Scientist: The target is a 4Fe-4S ferredoxin-type domain-containing protein from Chloroflexota: MPDHPTPIKIPQVDEERCQVCRKCVARKVCRVKAIVAIDPGEPPFVDASLCYGCLVCVPACPYEAIVV

The starting antibody Fv, with heavy (HC) and light (LC) chains each numbered sequentially, is: VH: DVKLVESGGGLVKLGGSLKLSCAASGFTFSDYWMSWVRQTPEKRLELVAVISQGGLDKYYPDTVKGRFTISRDNAQNTLYLQMSSLKSEDTALYYCARLVIDYGMAMDYWGQGTTLTVSS VL: DVVMTQTPLSLPVSLGDQASISCRSSQSFDDDYLGDYLHWYLQKPGQSPKLLIYKASNRASGVPDRFSGSGSGTDFTLKISRVEAEDLGVYFCSQSLFLLPTFGGGTKLEIK

Structure prediction before any mutation:
Amino acid sequence: MPDHPTPIKIPQVDEERCQVCRKCVARKVCRVKAIVAIDPGEPPFVDASLCYGCLVCVPACPYEAIVV
Amino acid sequence: DVKLVESGGGLVKLGGSLKLSCAASGFTFSDYWMSWVRQTPEKRLELVAVISQGGLDKYYPDTVKGRFTISRDNAQNTLYLQMSSLKSEDTALYYCARLVIDYGMAMDYWGQGTTLTVSS
Amino acid sequence: DVVMTQTPLSLPVSLGDQASISCRSSQSFDDDYLGDYLHWYLQKPGQSPKLLIYKASNRASGVPDRFSGSGSGTDFTLKISRVEAEDLGVYFCSQSLFLLPTFGGGTKLEIK
């Protein structure tokens, strides 16, 4: 079983703020690809099993849709 | 051209309250995350609060959480810090600073600071 | 919280010497993440801090090219190739990961 640190704070996507951008900047800056978009036209979500909690995605979204 | 001017500091008794202001000019205030940073008498720098462009999101270290509230008025180009339940360790020089997302959230401009002294 | 440890705490130099200041982070998150969020500030006597280097190695506007930053992982270095009198003051490193920046304890650059 791979061992990775559990992040202290996991961000969440605020679906009311999210504009469902085609080129989501918050997803682009996440080097572990923890912000997952499955269905077109729906907001992404954060996969807690992948996220290290660095929170660089939070200021990256111009719509403030990534919250802690 | 960018200017940040803090005000509202003073002498306050233990457990008291004080509100700091920071007047911003020379840039589009609402485009930037803003912060308050304090410098202790020992000259250590400590972040006190950050606030998003629209003011929807605010973050604090545990040392001030529940006692301090950052806010902004984008129509007035002003940043605020409401402080309550003040402790002696809150004695410091308080700066406001502009955060730049493209610089990795570096603080590219700082004000001159305003001094808070908490007396016992 | 991420602790930033600077060494030395005081750095006496002669004018024209090279100076080197180290900054180490208590948390290693990923190879290069910290570099993109590692910054240096200079506080000259009686002044507020000013941004010197952002994202480990980028000079802020108006900063002379005798200042350079480098490093990766948890270990970062600020170098001044030829110290001038105007370089005196306290140098702080800072990291801006996790939304709440933290600062090193400072390194006082002094002549002599």
């Amino acid at each position: 079983m791979p061992d990775h640190p559990t992040p202290i704070k996991i961000p969440q996507v605020d679906e009311e703020r999210c504009q469902v951008c085609r080129k989501c900047v918050a997803r682009k800056v996440c080097r572990v690809k923890a912000i997952v978009a499955i269905d077109p036209g729906e907001p992404p979500f954060v996969d807690a099993s992948l996220c290290y909690g660095c929170l660089v995605c939070v200021p990256a979204c111009p719509y403030e849709a990534i919250v802690v | 051209d960018v200017k940040l001017v803090e005000s509202g500091g003073g002498l306050v008794k233990l457990g008291g309250s004080l509100k700091l202001s920071c007047a911003a000019s020379g840039f589009t205030f609402s485009d930037y995350w803003m912060s308050w940073v304090r410098q202790t008498p020992e000259k250590r720098l400590e972040l006190v609060a950050v606030i998003s462009q629209g003011g929807l999101d605010k973050y604090y270290p545990d040392t001030v959480k529940g006692r301090f509230t950052i806010s902004r008025d984008n129509a007035q180009n002003t940043l605020y810090l409401q402080m309550s339940s003040l402790k002696s360790e809150d004695t410091a020089l308080y700066y406001c600073a502009r955060l730049v997302i493209d610089y990795g959230m570096a603080m590219d401009y700082w004000g001159q600071g305003t001094t808070l002294t908490v007396s016992s | 919280d991420v602790v930033m440890t600077q060494t030395p705490l005081s750095l006496p130099v002669s004018l024209g010497d090279q100076a080197s200041i180290s900054c180490r982070s208590s948390q290693s998150f990923d190879d290069d993440y910290l570099g993109d969020y590692l910054h240096w500030y200079l506080q000259k006597p009686g002044q507020s801090p000013k941004l010197l280097i952002y994202k480990a190695s980028n000079r802020a506007s108006g900063v002379p090219d005798r200042f350079s930053g480098s490093g990766s992982g948890t270990d970062f270095t600020l170098k001044i190739s030829r110290v001038e009198a105007e370089d005196l003051g306290v140098y702080f490193c800072s990291q801006s990961l996790f939304l709440l920046p933290t600062f090193g304890g400072g390194t006082k650059l002094e002549i002599k």

Colleague: All structures and binding changes here are computed predictions, not observations.

Scientist: Does HC p.Asp57Leu, in CDR-H2, make the association less stable?

Colleague: No, it is predicted to become far more stable. The starting antibody has no reliable placement, whereas Leu57 now rests against target Glu64 and Val67. Removing a negative charge near Glu64 and adding a hydrophobic partner for Val67 plausibly both help. This becomes the parent sequence.

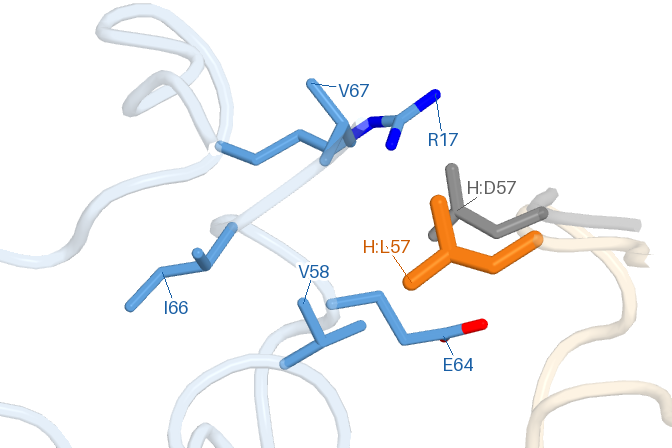
HC p.Asp57Leu near target Glu64 and Val67, with the old side chain gray, the new one orange and target residues blue. Only one of the repeated predictions is pictured each time, with dashes for its possible hydrogen bonds; the text goes by what most predictions agree on, which may be fewer bonds.

Scientist: Should I expect HC p.Ile101Phe, in CDR-H3, to boost binding?

Colleague: Yes, a boost is predicted. Isoleucine touches only target Pro59, while phenylalanine also reaches Val25 and Ala60, probably covering more of this nonpolar, helical patch. HC Gly55 also gains a backbone hydrogen bond to target Glu64. The swap joins the parent sequence.

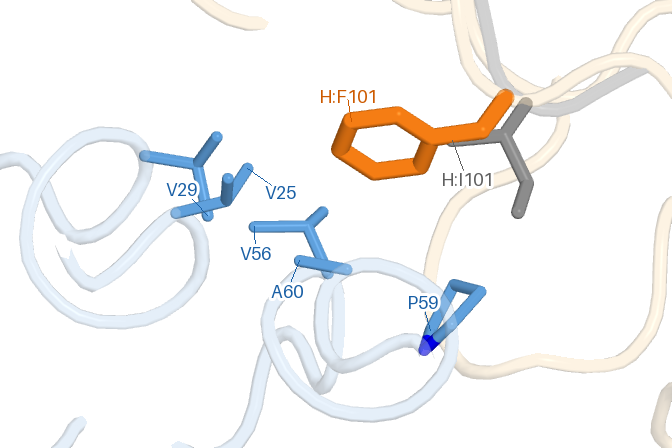
HC p.Ile101Phe with target Val25, Pro59 and Ala60.

Scientist: How would HC p.Trp33Gln, in CDR-H1, change the interaction?

Colleague: It is expected to weaken it. Tryptophan covers target Val58 and Pro59. Glutamine keeps Pro59 and hydrogen-bonds to its backbone but loses Val58, and CDR-H2 loses contacts with target Val67 and Val68. The new bond apparently cannot replace a broad ring, so Trp33 stays.

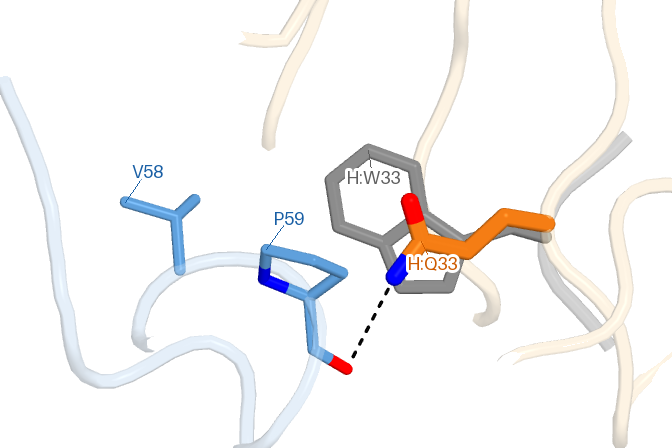
HC p.Trp33Gln with target Val58 and Pro59.

Scientist: Will the target be bound less tightly after HC p.Leu56Val and p.Leu57Ile, plus LC p.Phe98Tyr in CDR-L3?

Colleague: Yes, less tightly in the model. All keep their partners, and Ile57 adds target Val58. Other contacts appear too, but hydrogen bonds from HC Gly55 to target Glu64 and from HC Tyr59 to target Val68 disappear. No single swap can be blamed, and none is kept.

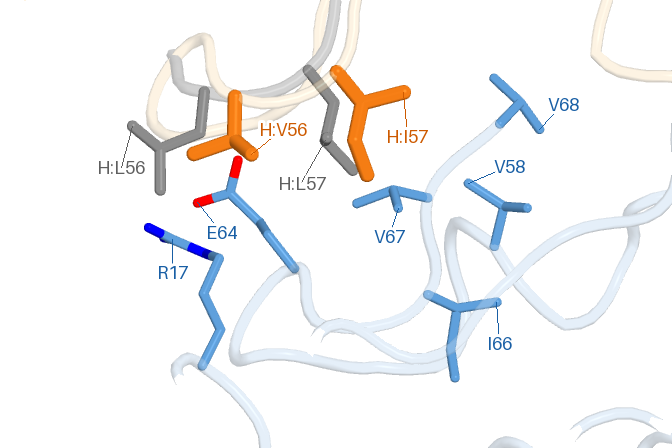
HC p.Leu56Val and p.Leu57Ile with target Arg17, Val58, Glu64 and Val67.

Scientist: Would the LC p.Leu99Thr variant, in CDR-L3, bind better or worse than the parent sequence?

Colleague: Worse, by prediction. Both residues touch target Leu55 and Val58, but the smaller, more polar threonine presumably suits them less well. HC Tyr59 also stops nestling against target Val68. Leucine stays.

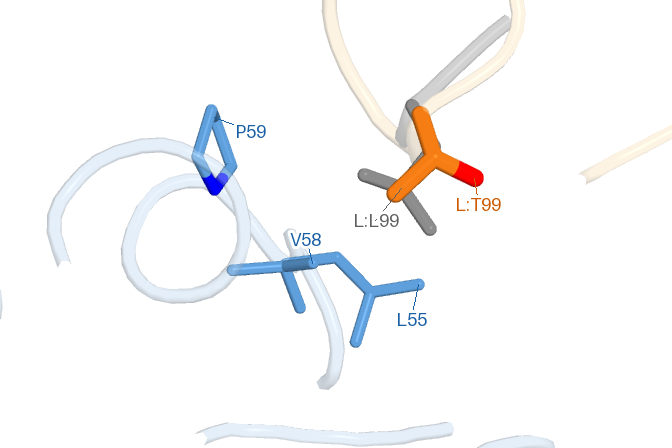
LC p.Leu99Thr with target Leu55 and Val58.

Scientist: Is the binder improved by HC p.Tyr59Leu, in CDR-H2?

Colleague: It appears not; predicted binding worsens greatly. Tyrosine lies against target Val58 and Val68 and hydrogen-bonds to the Val68 backbone. With leucine, the complex has no dependable arrangement. The ring, the hydroxyl or both may matter, and Tyr59 stays.

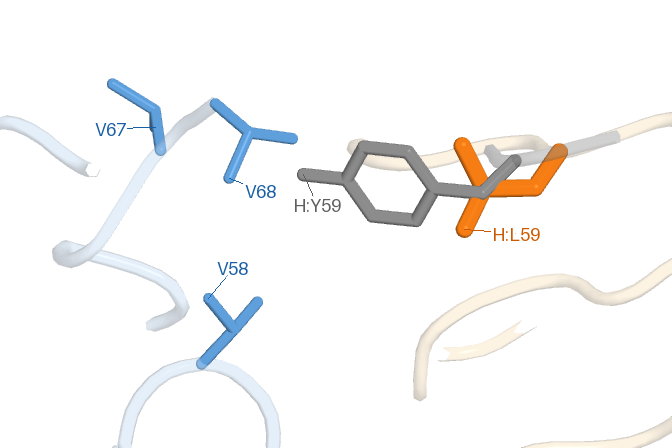
HC p.Tyr59Leu with target Val58 and Val68.

Scientist: Do HC p.Leu56Gly, p.Leu57Thr and p.Phe101Tyr together make the association less stable?

Colleague: Yes, far less stable in the prediction. Gly56 keeps its backbone bond to target Glu64 but has no side chain to lay against Arg17 and Glu64. Thr57 loses target Val67 and only grazes Val58 and Glu64, while Tyr101 loses Val25. HC Gly55 and Tyr59 lose hydrogen bonds too. Thinner packing is a likely cause, though the swaps cannot be separated. All are dropped.

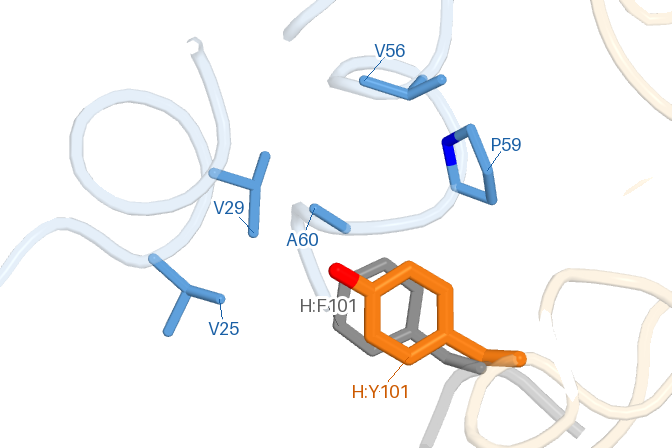
HC p.Phe101Tyr with target Val25, Pro59 and Ala60.

Scientist: Should I expect HC p.Trp33Leu with LC p.Phe98Ile and p.Leu99Ile to boost binding?

Colleague: No, expect a steep decline. In the parent sequence, these positions cover target Val58 and Pro59, Gly53 and Cys54, and Leu55 and Val58, respectively. The variant cannot be placed reliably and is discarded. Losing the aromatic rings may be responsible.

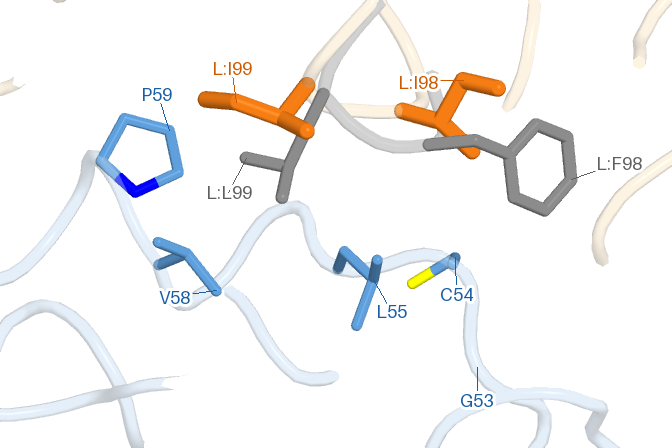
LC p.Phe98Ile and p.Leu99Ile laid onto the parent's pose, with target Gly53, Cys54, Leu55 and Val58.

Scientist: How would LC p.Leu99Ile alone change the interaction?

Colleague: It likely wouldn't change it. Isoleucine, similar in size and hydrophobicity, meets the same target Leu55 and Val58. That points to the other swaps, or the combination, for the previous decline. The parent sequence stands.

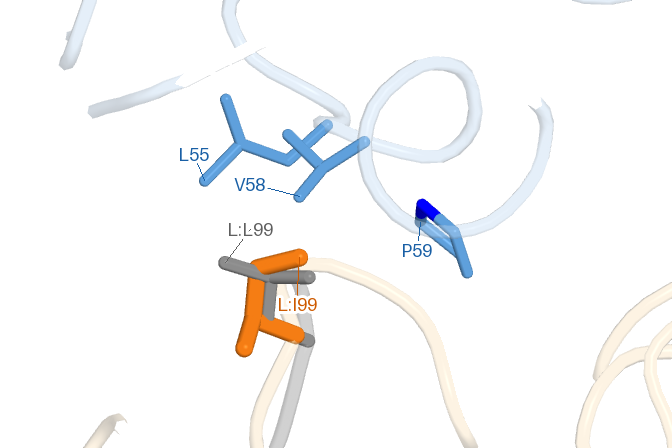
LC p.Leu99Ile with target Leu55 and Val58.

Scientist: Will the target be bound less tightly after LC p.Leu99Phe?

Colleague: Yes, the model says less tightly. The ring adds target Pro59 to Leu55 and Val58, and the LC gains contacts with target Thr6 and Cys54. However, HC Leu57 loses target Val67 and HC Phe101 loses Val25. The extra bulk may shift the fit, so leucine stays.

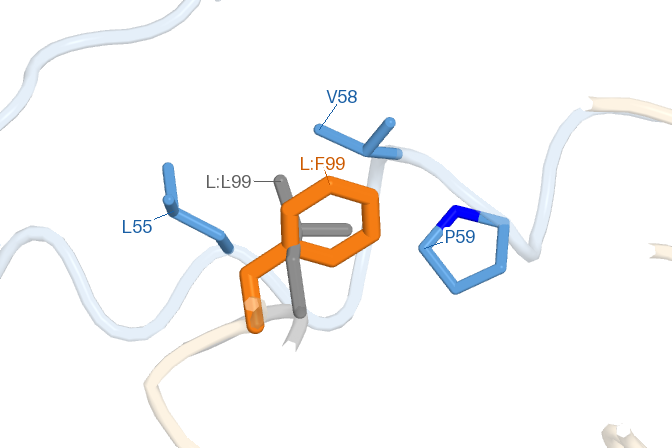
LC p.Leu99Phe with target Leu55, Val58 and Pro59.

Scientist: Would a variant with LC p.Phe29Tyr, p.Asp30Glu and p.Tyr37Phe, all in CDR-L1, bind better or worse?

Colleague: Neither; it is predicted to be about the same. Position 29 lets go of target Tyr52 and Cys54, position 30 trades a salt bridge with Arg31 for a faint touch on Tyr52, and position 37 keeps Val56. HC Phe101 loses target Val25. The contacts don't explain why these losses cost so little. The swaps are not adopted.

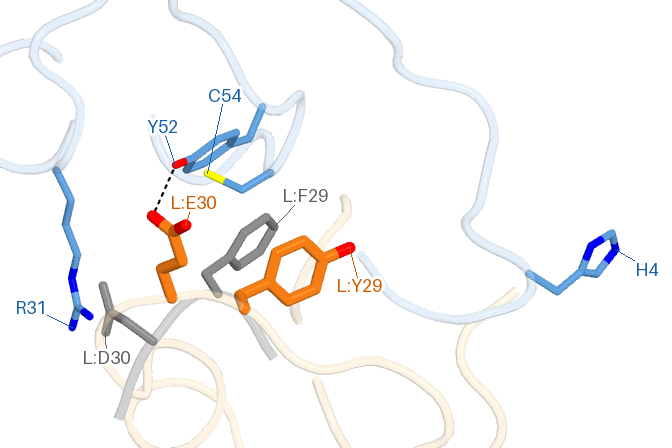
LC p.Phe29Tyr and p.Asp30Glu with target Arg31, Tyr52 and Cys54.

Scientist: Is the binder improved by LC p.Leu97His, in CDR-L3?

Colleague: It appears not; modelled binding worsens. Leucine only brushes target Cys54 and Val56, while histidine settles against Cys54. But neighboring LC Phe98 loses target Gly53 and its backbone bond with Cys54, and HC Phe101 loses Val25. Disturbing that backbone pairing may be the cost. Leu97 stays.

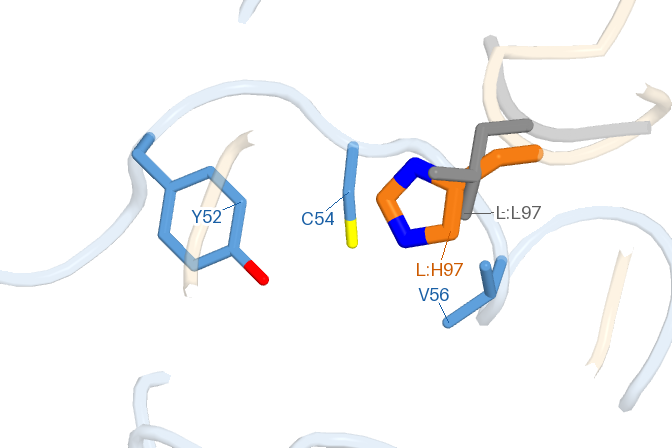
LC p.Leu97His with target Cys54 and Val56.

Scientist: Does LC p.Phe98Ser make the association less stable?

Colleague: Yes, the computed association is far less stable. Phenylalanine lies against target Gly53 and Cys54, backbone bonded to backbone at Cys54. Serine loses all of this and merely skims Leu55, suggesting that the ring helps hold the backbones together. The swap is dropped.

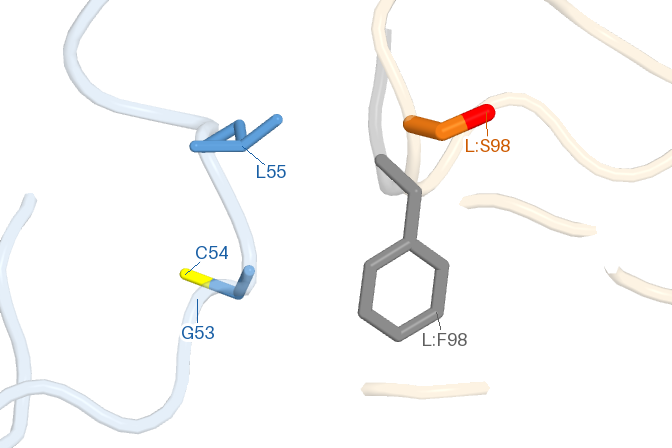
LC p.Phe98Ser with target Gly53, Cys54 and Leu55.

Scientist: Should I expect LC p.Phe98Trp to boost binding?

Colleague: No, expect essentially no change. Tryptophan loses target Gly53 but keeps both the packing and the backbone bond at Cys54, which seem to matter more. HC Phe101 again loses target Val25, so that contact looks dispensable. Phe98 stays.

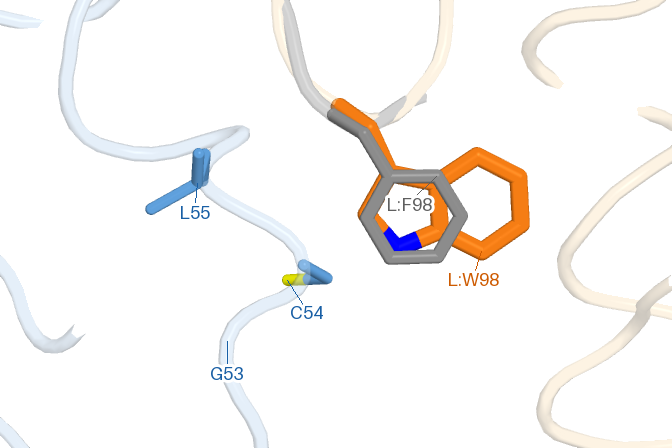
LC p.Phe98Trp with target Gly53 and Cys54.

Scientist: How would HC p.Gly54Thr and p.Leu56Tyr, with LC p.Phe29Tyr, change the interaction?

Colleague: They are predicted to strengthen it. Thr54 keeps glycine's backbone bond to target Glu64 and adds side-chain hydrogen bonding and packing there. Tyr56 still lies against target Arg17 and Glu64, giving up its backbone bond to Glu64 but hydrogen-bonding to Asp14. HC Gln53 gains a backbone bond to Glu64 as HC Gly55 loses its own. LC Tyr29 again leaves target Tyr52 and Cys54. Hydroxyls meeting acidic groups plausibly help, though no swap is isolated. All are kept.

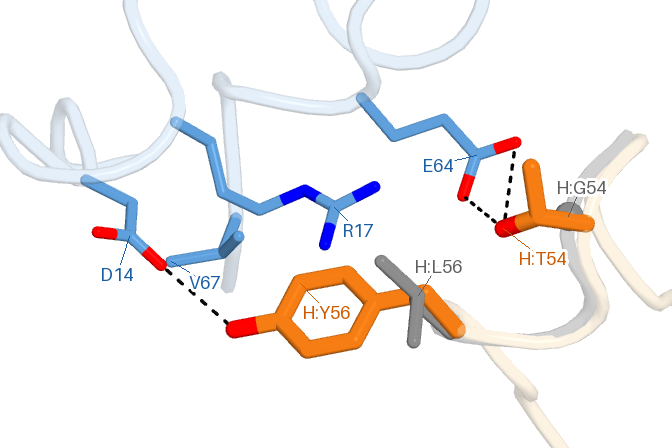
HC p.Gly54Thr and p.Leu56Tyr with target Asp14, Arg17 and Glu64.

Scientist: Which design is best overall?

Colleague: That last variant, predicted to bind far better than the start, with a confidently modelled interface. It carries HC p.Gly54Thr, p.Leu56Tyr, p.Asp57Leu and p.Ile101Phe, plus LC p.Phe29Tyr: VH: DVKLVESGGGLVKLGGSLKLSCAASGFTFSDYWMSWVRQTPEKRLELVAVISQTGYLKYYPDTVKGRFTISRDNAQNTLYLQMSSLKSEDTALYYCARLVFDYGMAMDYWGQGTTLTVSS VL: DVVMTQTPLSLPVSLGDQASISCRSSQSYDDDYLGDYLHWYLQKPGQSPKLLIYKASNRASGVPDRFSGSGSGTDFTLKISRVEAEDLGVYFCSQSLFLLPTFGGGTKLEIK

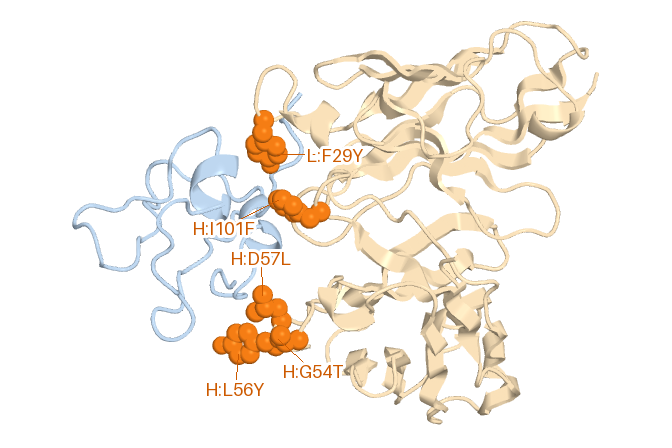
The final complex, with the target pale blue, the binder pale orange and side chains that differ from the start as orange spheres.

Scientist: What does this target want from a binder?

Colleague: The predictions favor covering its nonpolar stretch from Gly53 to Ala60, along with Val67 and Val68. That calls for aromatics at HC 33, 59 and 101, leucine at HC 57, leucine or isoleucine at LC 99, and phenylalanine or tryptophan at LC 98, preserving the backbone bond to target Cys54. Around target Glu64 and Asp14, they favor uncharged hydrogen-bond donors such as HC Ser52, Thr54 and Tyr56, though these are not tested singly.

They disfavor aspartate at HC 57, smaller nonaromatic residues at HC 33, HC 59 or LC 98, threonine or phenylalanine at LC 99, and histidine at LC 97, whose new contact comes at its neighbor's expense.